Interviewer: The target is an SCP2 sterol-binding domain-containing protein from an Acidimicrobiia bacterium: MANVELGLQFQVTETGGDDVAYYLNIGGGAAEMAPGELDGADVTVTNDYETAVAVSKGDLNTQMAFMQGKLKVSGNMAKLMMHQAVINEFASAVSAMDTEF

The starting binder is a nanobody, numbered sequentially along its chain: QVQLVETGGGLVQAGGSLRLSCAASGRFFSGLIMAWFRQAPGTEREFVALIDPDGTTIYADSVKGRFVISRDNDKNMAYLQMNSLKSEDTAIYYCGAVREEELPLLLFEGNIIYWGQGTQVTVSS

Here is the predicted structure of the unmutated complex.
């Protein structure tokens, strides 16, 4: 993973309280997942709590959530293609982040 | 479905130039992000360059200033002009494509990129 620099921000809204934020930062040959906001994130994934629950129960997969507009992705889309091998390596971890509730 | 065929590879001396072409089949070429990746034996496929539908380009640091990516939407072609070639540029070069609107699916589905079969570039000293 040397020379990879990709920041993924995750936002869960409509929790009944404060929004929940967490991130995956891949750079310098390492990957870090932590709660909070990542300064300079390249891509942001946003969905509401209801969607996160439906995905975690298996009632809705993340592809369907995206296609239905219930999961939104914004930011530097070209960086996703640039780093596709690294994203594939962490794909299950990325998908699981939406289901941590 | 998109099918991609690379041409233009070959043997070239260090310091020389080579132009790779990628022919895309299908009718939605103008909406594709087109990219070049490369893979040397025993390594992972690494990013070289991409060009989006609007003509915006991104290059890996190792090739900036030496390589130029371009596209011709009328001919369904993407090109990689490679100048000042070095021995470390030796690799199989792959053309890759994805519909720009579907790119976010990379986060959830691993294999949405269409790949060509590759063309060998060998740079001799």
């Amino acid at each position: 993973m040397a020379n990879v620099e990709l920041g993924l921000q995750f936002q869960v809204t409509e929790t009944g309280g404060d929004d929940v934020a967490y991130y995956l930062n891949i750079g310098g040959g390492a990957a870090e997942m932590a709660p909070g906001e990542l300064d300079g994130a390249d891509v942001t994934v946003t969905n509401d709590y209801e969607t996160a629950v439906a995905v975690s129960k298996g009632d809705l997969n993340t592809q369907m959530a995206f296609m239905q507009g219930k999961l939104k992705v914004s930011g530097n889309m070209a960086k996703l293609m640039m780093h596709q091998a690294v994203i594939n390596e962490f794909a299950s971890a990325v998908s699981a982040m939406d289901t941590e509730f | 479905q998109v099918q991609l065929v690379e041409t233009g590879g070959g043997l070239v001396q260090a310091g020389g130039s080579l132009r790779l072409s990628c022919a895309a089949s299908g009718r939605f070429f103008s909406g594709l992000i087109m990219a070049w990746f490369r893979q040397a034996p025993g390594t992972e496929r690494e990013f070289v360059a991409l060009i989006d539908p609007d003509g915006t380009t991104i290059y890996a640091d190792s090739v900036k200033g030496r390589f130029v990516i371009s596209r011709d939407n009328d001919k369904n072609m993407a090109y990689l002009q490679m100048n000042s070639l070095k021995s470390e540029d030796t690799a199989i070069y792959y053309c890759g494509a994805v519909r720009e609107e579907e790119l976010p699916l990379l986060l959830f589905e691993g294999n949405i990129i269409y790949w060509g079969q590759g063309t060998q570039v060998t740079v001799s000293s």

Where does it sit?

Designer: On a mostly helical, largely hydrophobic site that includes the target's Phe66, Leu80, Met81 and Gln84, with Leu8 and Val73 on strands. The nanobody's CDR3 loop makes most of the contacts. Every structure and outcome here is computed, and none is measured. Each design is compared with its parent, the best so far.

Interviewer: Take leucine 105 to tyrosine and phenylalanine 108 to tryptophan, in CDR3. The leucine touches the target's Gln63 and Phe66, the phenylalanine its Thr62, Leu71 and Val73.

Designer: This design underperforms in silico, with no reliable pose. Both side chains grow, so crowding is a possible cause.

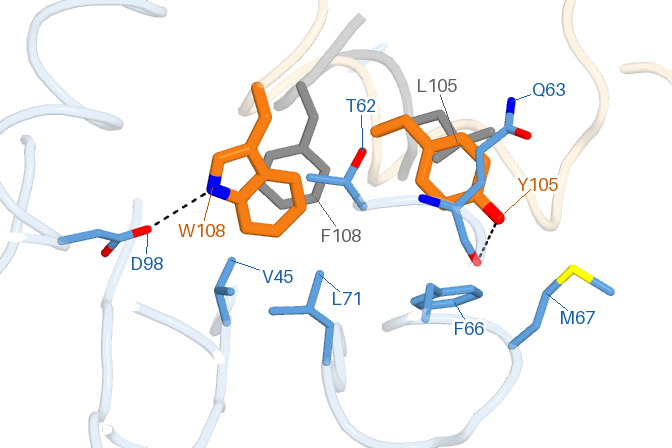
Leucine 105 to tyrosine and phenylalanine 108 to tryptophan near Thr62, Gln63 and Phe66, with old side chains gray, new ones orange and target residues blue. The close-ups each come from a single predicted structure, whose polar contacts are dashed; only those that persist from model to model count as bonds in the text.

Interviewer: What about alanine 35 to arginine in CDR1, with glycine 110 to aspartate in CDR3? The alanine meets the target's Met81, and the glycine's backbone hydrogen-bonds to its Asn88.

Designer: The modelled interface deteriorates sharply, and the binder's placement is uncertain. Charges may be hard to accommodate where such small residues sit.

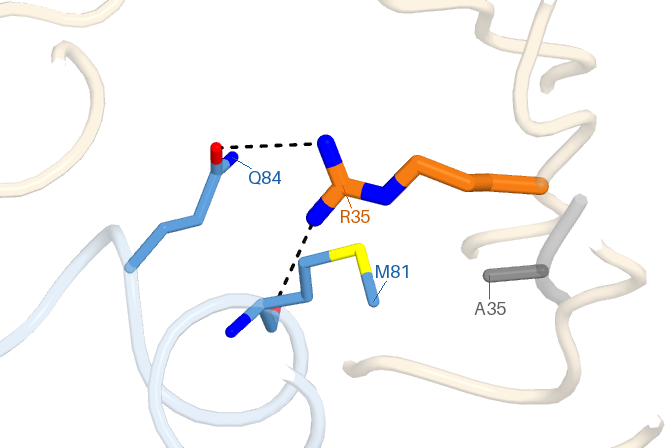
Alanine 35 to arginine, with the target's Met81 and Gln84.

Interviewer: And isoleucine 33 to valine, with arginine 99 to proline? Ile33 in CDR1 rests on the target's Met81, while Arg99 in CDR3 has no lasting contact.

Designer: It outperforms the parent in silico, and both mutations carry forward. Val33 keeps that contact, Pro99 makes none, and the binder's Leu106 loses the target's Gln84. The contacts don't explain the gain, though proline might stiffen the loop.

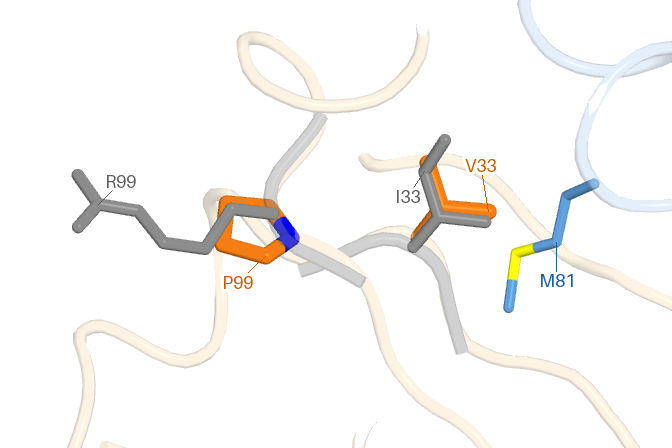
Isoleucine 33 to valine and arginine 99 to proline, with the target's Met81.

Interviewer: Consider valine 98 to lysine and leucine 107 to phenylalanine, in CDR3. The valine touches the target's Met81, the leucine its Leu8, Val73 and Leu80.

Designer: That underperforms badly in silico, without a dependable pose. Lysine brings charge to a nonpolar contact, and the ring may not fit the leucine's space.

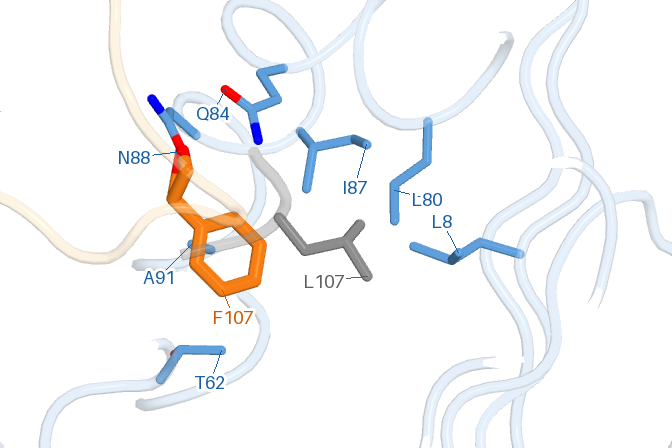
Leucine 107 to phenylalanine, near the target's Leu8, Leu80 and Ile87.

Interviewer: Now alanine 35 to aspartate, isoleucine 58 to valine in CDR2, and leucine 105 to methionine. The originals meet the target's Met81, Met82 and Phe66, respectively.

Designer: The modelled interface deteriorates. Asp35 still touches Met81 and Met105 reaches Gln63 as well as Phe66, but Val58 only grazes Ala78 and Met82. Thinner packing there, or a charge against methionine, could be responsible.

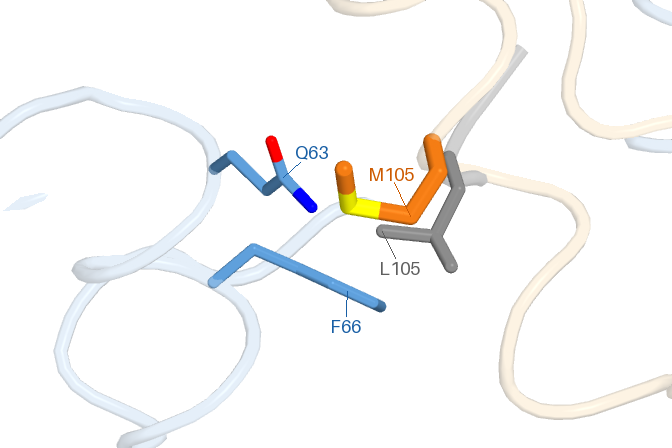
Leucine 105 to methionine, with the target's Gln63 and Phe66.

Interviewer: Within CDR3, what of leucine 103 to histidine, proline 104 to arginine and leucine 106 to alanine? Together the originals cover the target's Phe66, Val73, Met77, Leu80 and Met81.

Designer: In silico it underperforms by a wide margin, and no clear pose emerges. The loop probably gives up too much hydrophobic surface.

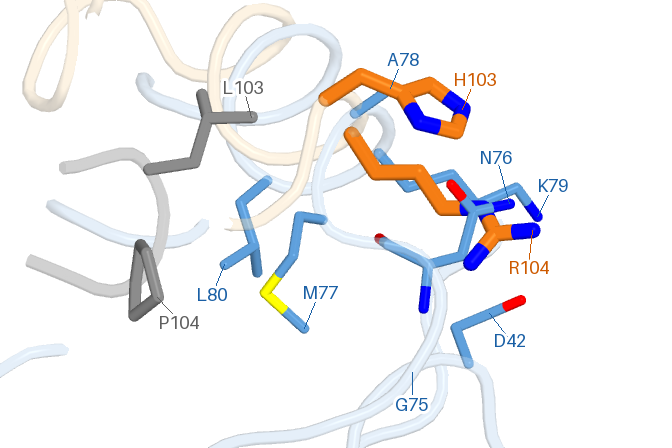
Leucine 103 to histidine and proline 104 to arginine, overlaid on the earlier pose near the target's Met77 and Leu80.

Interviewer: Take valine 33 to tryptophan and glycine 110 to proline. The valine touches the target's Met81, and the glycine now just brushes its Gln84 and Asn88.

Designer: The modelled interface improves, making this the parent. Trp33 lies against Ala78 and Pro110 against Asn88, though the binder's Ile113 loses Met81. A broader side chain or a stiffer loop could account for the gain.

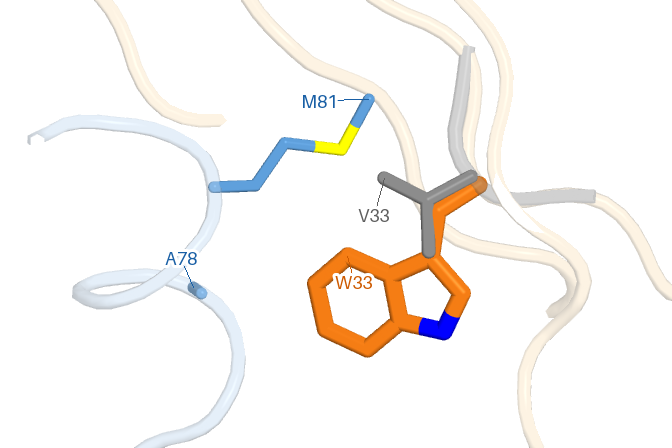
Valine 33 to tryptophan, with the target's Ala78 and Met81.

Interviewer: How about valine 98 to isoleucine, leucine 106 to methionine and isoleucine 112 to glutamine, all in CDR3? Val98 meets the target's Met81, Leu106 its Leu80 and Met81, and Ile112 nothing consistently.

Designer: This outperforms the parent in silico and replaces it. Ile98 keeps Met81, Met106 adds Gln84 and Ile87, and Gln112 stays off the target. The binder's Leu107 gains Phe90 and its Phe108 gains Gln63 and Phe66, while its Leu103 loses Met81 and its Pro104 loses Met77. Flexible methionine may help the loop settle, but no mutation is isolated.

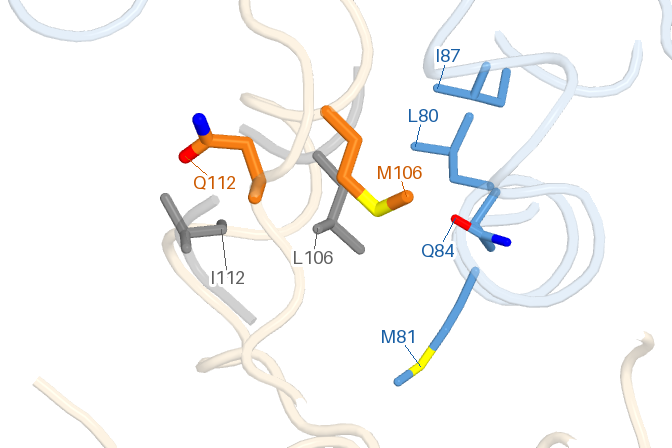
Leucine 106 to methionine and isoleucine 112 to glutamine, with the target's Leu80, Met81, Gln84 and Ile87.

Interviewer: Consider alanine 35 to tyrosine, leucine 50 to glycine in CDR2, and phenylalanine 108 to glutamine. Ala35 touches the target's Met81, Leu50 its Ala78, and Phe108 a patch around its Phe66 and Leu71.

Designer: A steep deterioration of the modelled interface follows, with no trustworthy pose. Removing hydrophobic side chains probably hurts, and tyrosine may crowd the alanine's spot.

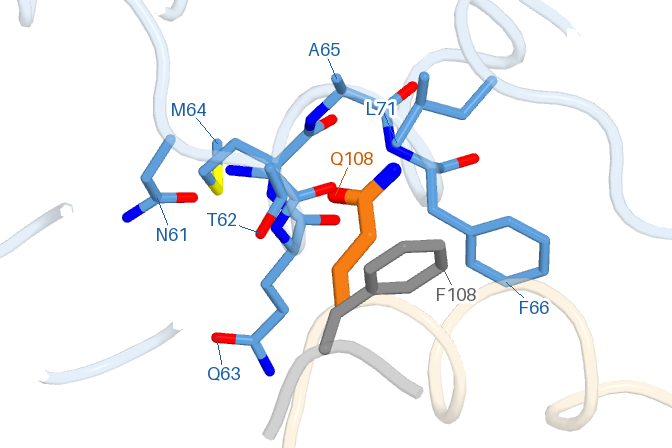
Phenylalanine 108 to glutamine, overlaid on the earlier pose near the target's Thr62, Phe66 and Leu71.

Interviewer: And isoleucine 98 to valine, proline 110 to alanine and asparagine 111 to glycine? Ile98 meets the target's Met81, Pro110 now rests on its Ala91 and Ser92, and Asn111's backbone hydrogen-bonds to its Asn88.

Designer: It underperforms heavily in silico. Val98 keeps Met81, but Ala110 moves to Gln63, and Gly111 loses the hydrogen bond, merely skimming Gln84. The binder's Trp33, Phe37 and Met106 also shed contacts, suggesting that a looser loop shifts the fit.

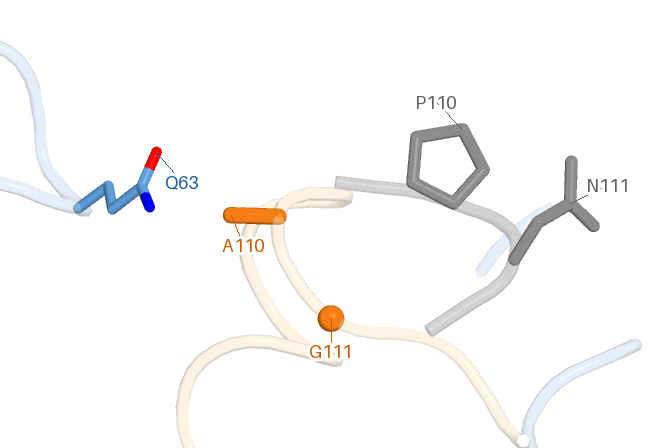
Proline 110 to alanine and asparagine 111 to glycine by the target's Gln63, with the old binder overlaid on the new pose.

Interviewer: What of alanine 97 to isoleucine and proline 104 to leucine? The alanine, in CDR3, hardly reaches the target's Met81, and the proline touches its Phe66 and Val73.

Designer: The modelled interface deteriorates greatly. Both positions keep their contacts, but the binder's Leu105 trades Phe66 and Met67 for Gln63, and its Leu107 loses Val73. Proline may be shaping the loop for its neighbours.

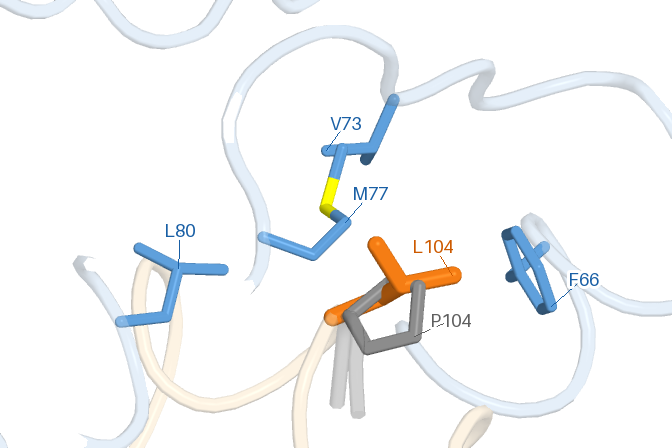
Proline 104 to leucine, with the target's Phe66, Val73, Met77 and Leu80.

Interviewer: Now leucine 50 to isoleucine, isoleucine 98 to tyrosine and proline 110 to glutamate. The originals contact the target's Ala78, its Met81, and its Ala91 and Ser92, respectively.

Designer: The design underperforms severely in silico, and its pose is unresolved. Tyrosine's bulk or the loss of proline's rigidity could explain that.

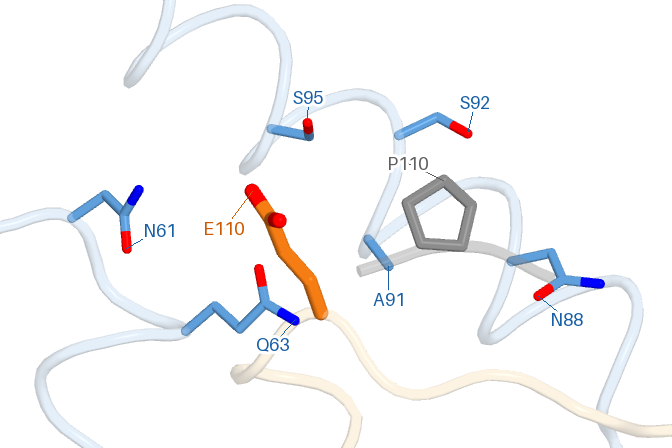
Proline 110 to glutamate, overlaid on the earlier pose near the target's Asn88, Ala91 and Ser92.

Interviewer: Take methionine 34 to leucine in CDR1, leucine 103 to phenylalanine and leucine 107 to methionine. Met34 grazes the target's Met81, Leu103 touches its Leu80, and Leu107 its Leu8, Val73, Leu80 and Phe90.

Designer: Although all stay hydrophobic, the modelled interface deteriorates markedly, with no settled pose. Shape presumably matters too.

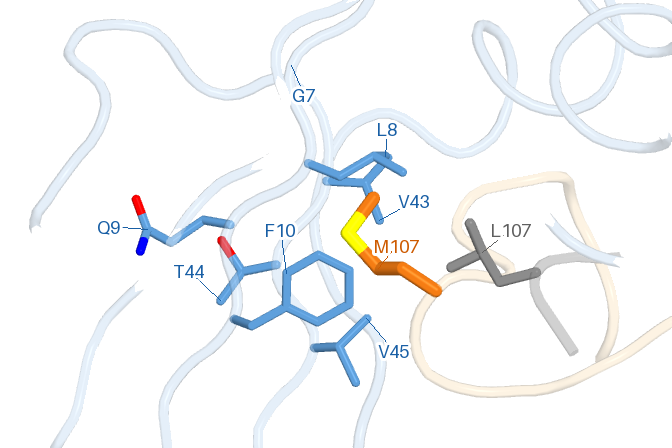
Leucine 107 to methionine, overlaid on the earlier pose near the target's Leu8, Val43 and Val45.

Interviewer: What about pairing isoleucine 98 to tyrosine with leucine 103 to histidine? The originals touch the target's Met81 and Leu80, respectively.

Designer: It underperforms drastically in silico and lacks a convincing pose. Rings with polar groups may fit these nonpolar contacts poorly.

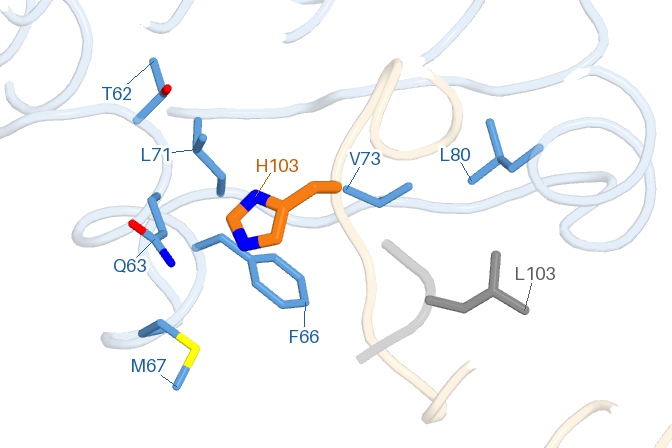
Leucine 103 to histidine, overlaid on the earlier pose near the target's Phe66, Val73 and Leu80.

Interviewer: And proline 110 to glutamate with asparagine 111 to glycine, where the originals meet the target's Ala91, Ser92 and Asn88?

Designer: The modelled interface suffers a large deterioration, leaving the placement doubtful. Both mutations free the backbone, which may unsettle the hydrogen bond to Asn88.

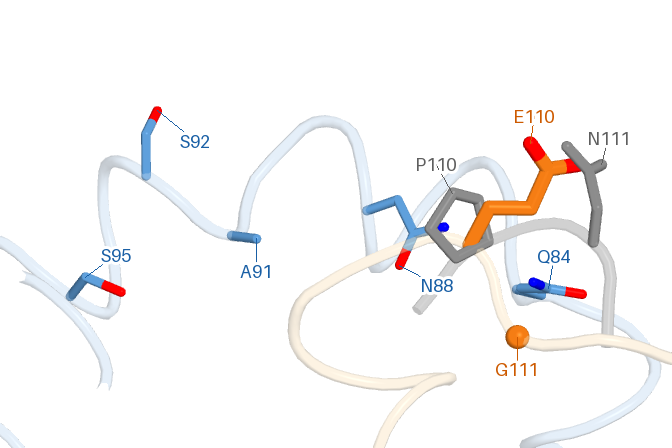
Proline 110 to glutamate and asparagine 111 to glycine, with the target's Asn88, Ala91 and Ser92.

Interviewer: Consider isoleucine 98 to asparagine and leucine 103 to lysine, at the contacts with the target's Met81 and Leu80.

Designer: By a large margin, it underperforms in silico, and no firm pose appears. An amide and a charge probably shed water here without finding polar partners.

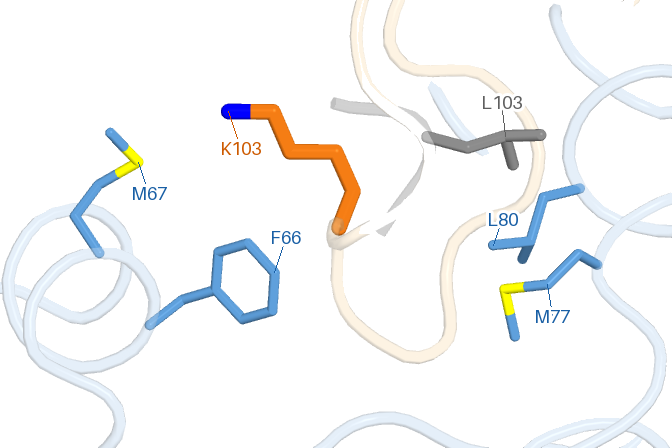
Leucine 103 to lysine, overlaid on the earlier pose near the target's Phe66, Met77 and Leu80.

Interviewer: How about isoleucine 58 to serine and phenylalanine 108 to tyrosine? Ile58 rests on the target's Met82, Phe108 on its Thr62, Gln63, Phe66, Leu71 and Val73.

Designer: The modelled interface deteriorates. Ser58 scarcely reaches Ala78 and Met82, while Tyr108 gains Val55 but loses Gln63 and Val73. The binder's Met106 and Leu107 lose contacts too. Either the shorter side chain or the added hydroxyl could be the cause.

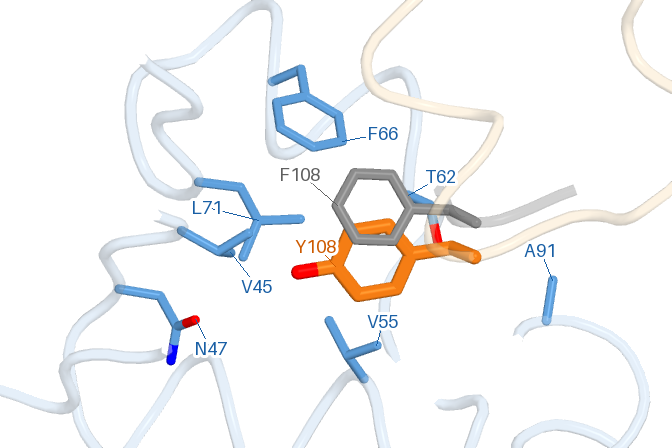
Phenylalanine 108 to tyrosine, with the target's Val55, Thr62, Phe66 and Leu71.

Interviewer: Which design comes out best?

Designer: The one carrying Trp33, Ile98, Pro99, Met106, Pro110 and Gln112. It far outperforms the start in silico, with a confidently predicted interface: QVQLVETGGGLVQAGGSLRLSCAASGRFFSGLWMAWFRQAPGTEREFVALIDPDGTTIYADSVKGRFVISRDNDKNMAYLQMNSLKSEDTAIYYCGAIPEEELPLMLFEPNQIYWGQGTQVTVSS

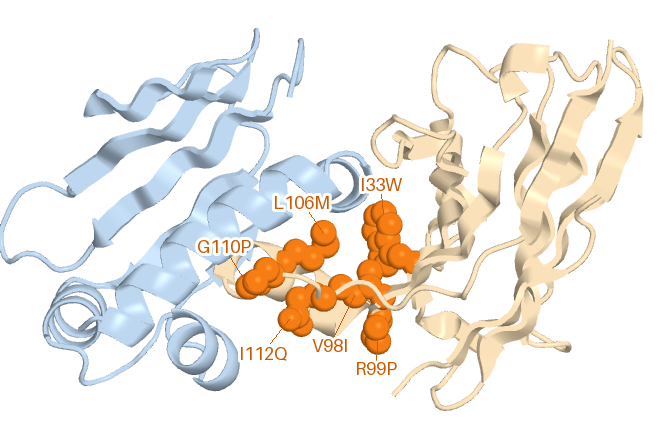
The final complex, with the target pale blue, the binder pale orange and side chains that differ from the start as orange spheres.

Interviewer: What does this target want from a binder?

Designer: The predictions favor a well-shaped hydrophobic CDR3. The binder's Leu103, Met106 and Leu107 gather around the target's Leu80, while Pro104, Leu105 and the aromatic Phe108 cover its Phe66. The target's Met81 takes nonpolar partners in Trp33, small Ala35 and branched Ile98, and the binder's Leu50 and Ile58 cover Ala78 and Met82. Pro110 appears to support the backbone hydrogen bond from Asn111 to the target's Asn88.

Since mutations come in groups, individual preferences are inferences. Still, the predictions favor avoiding charged or polar groups at the hydrophobic contacts, larger residues at binder position 35, shorter ones at 58, and replacements for Leu107, Phe108 or the prolines at 104 and 110.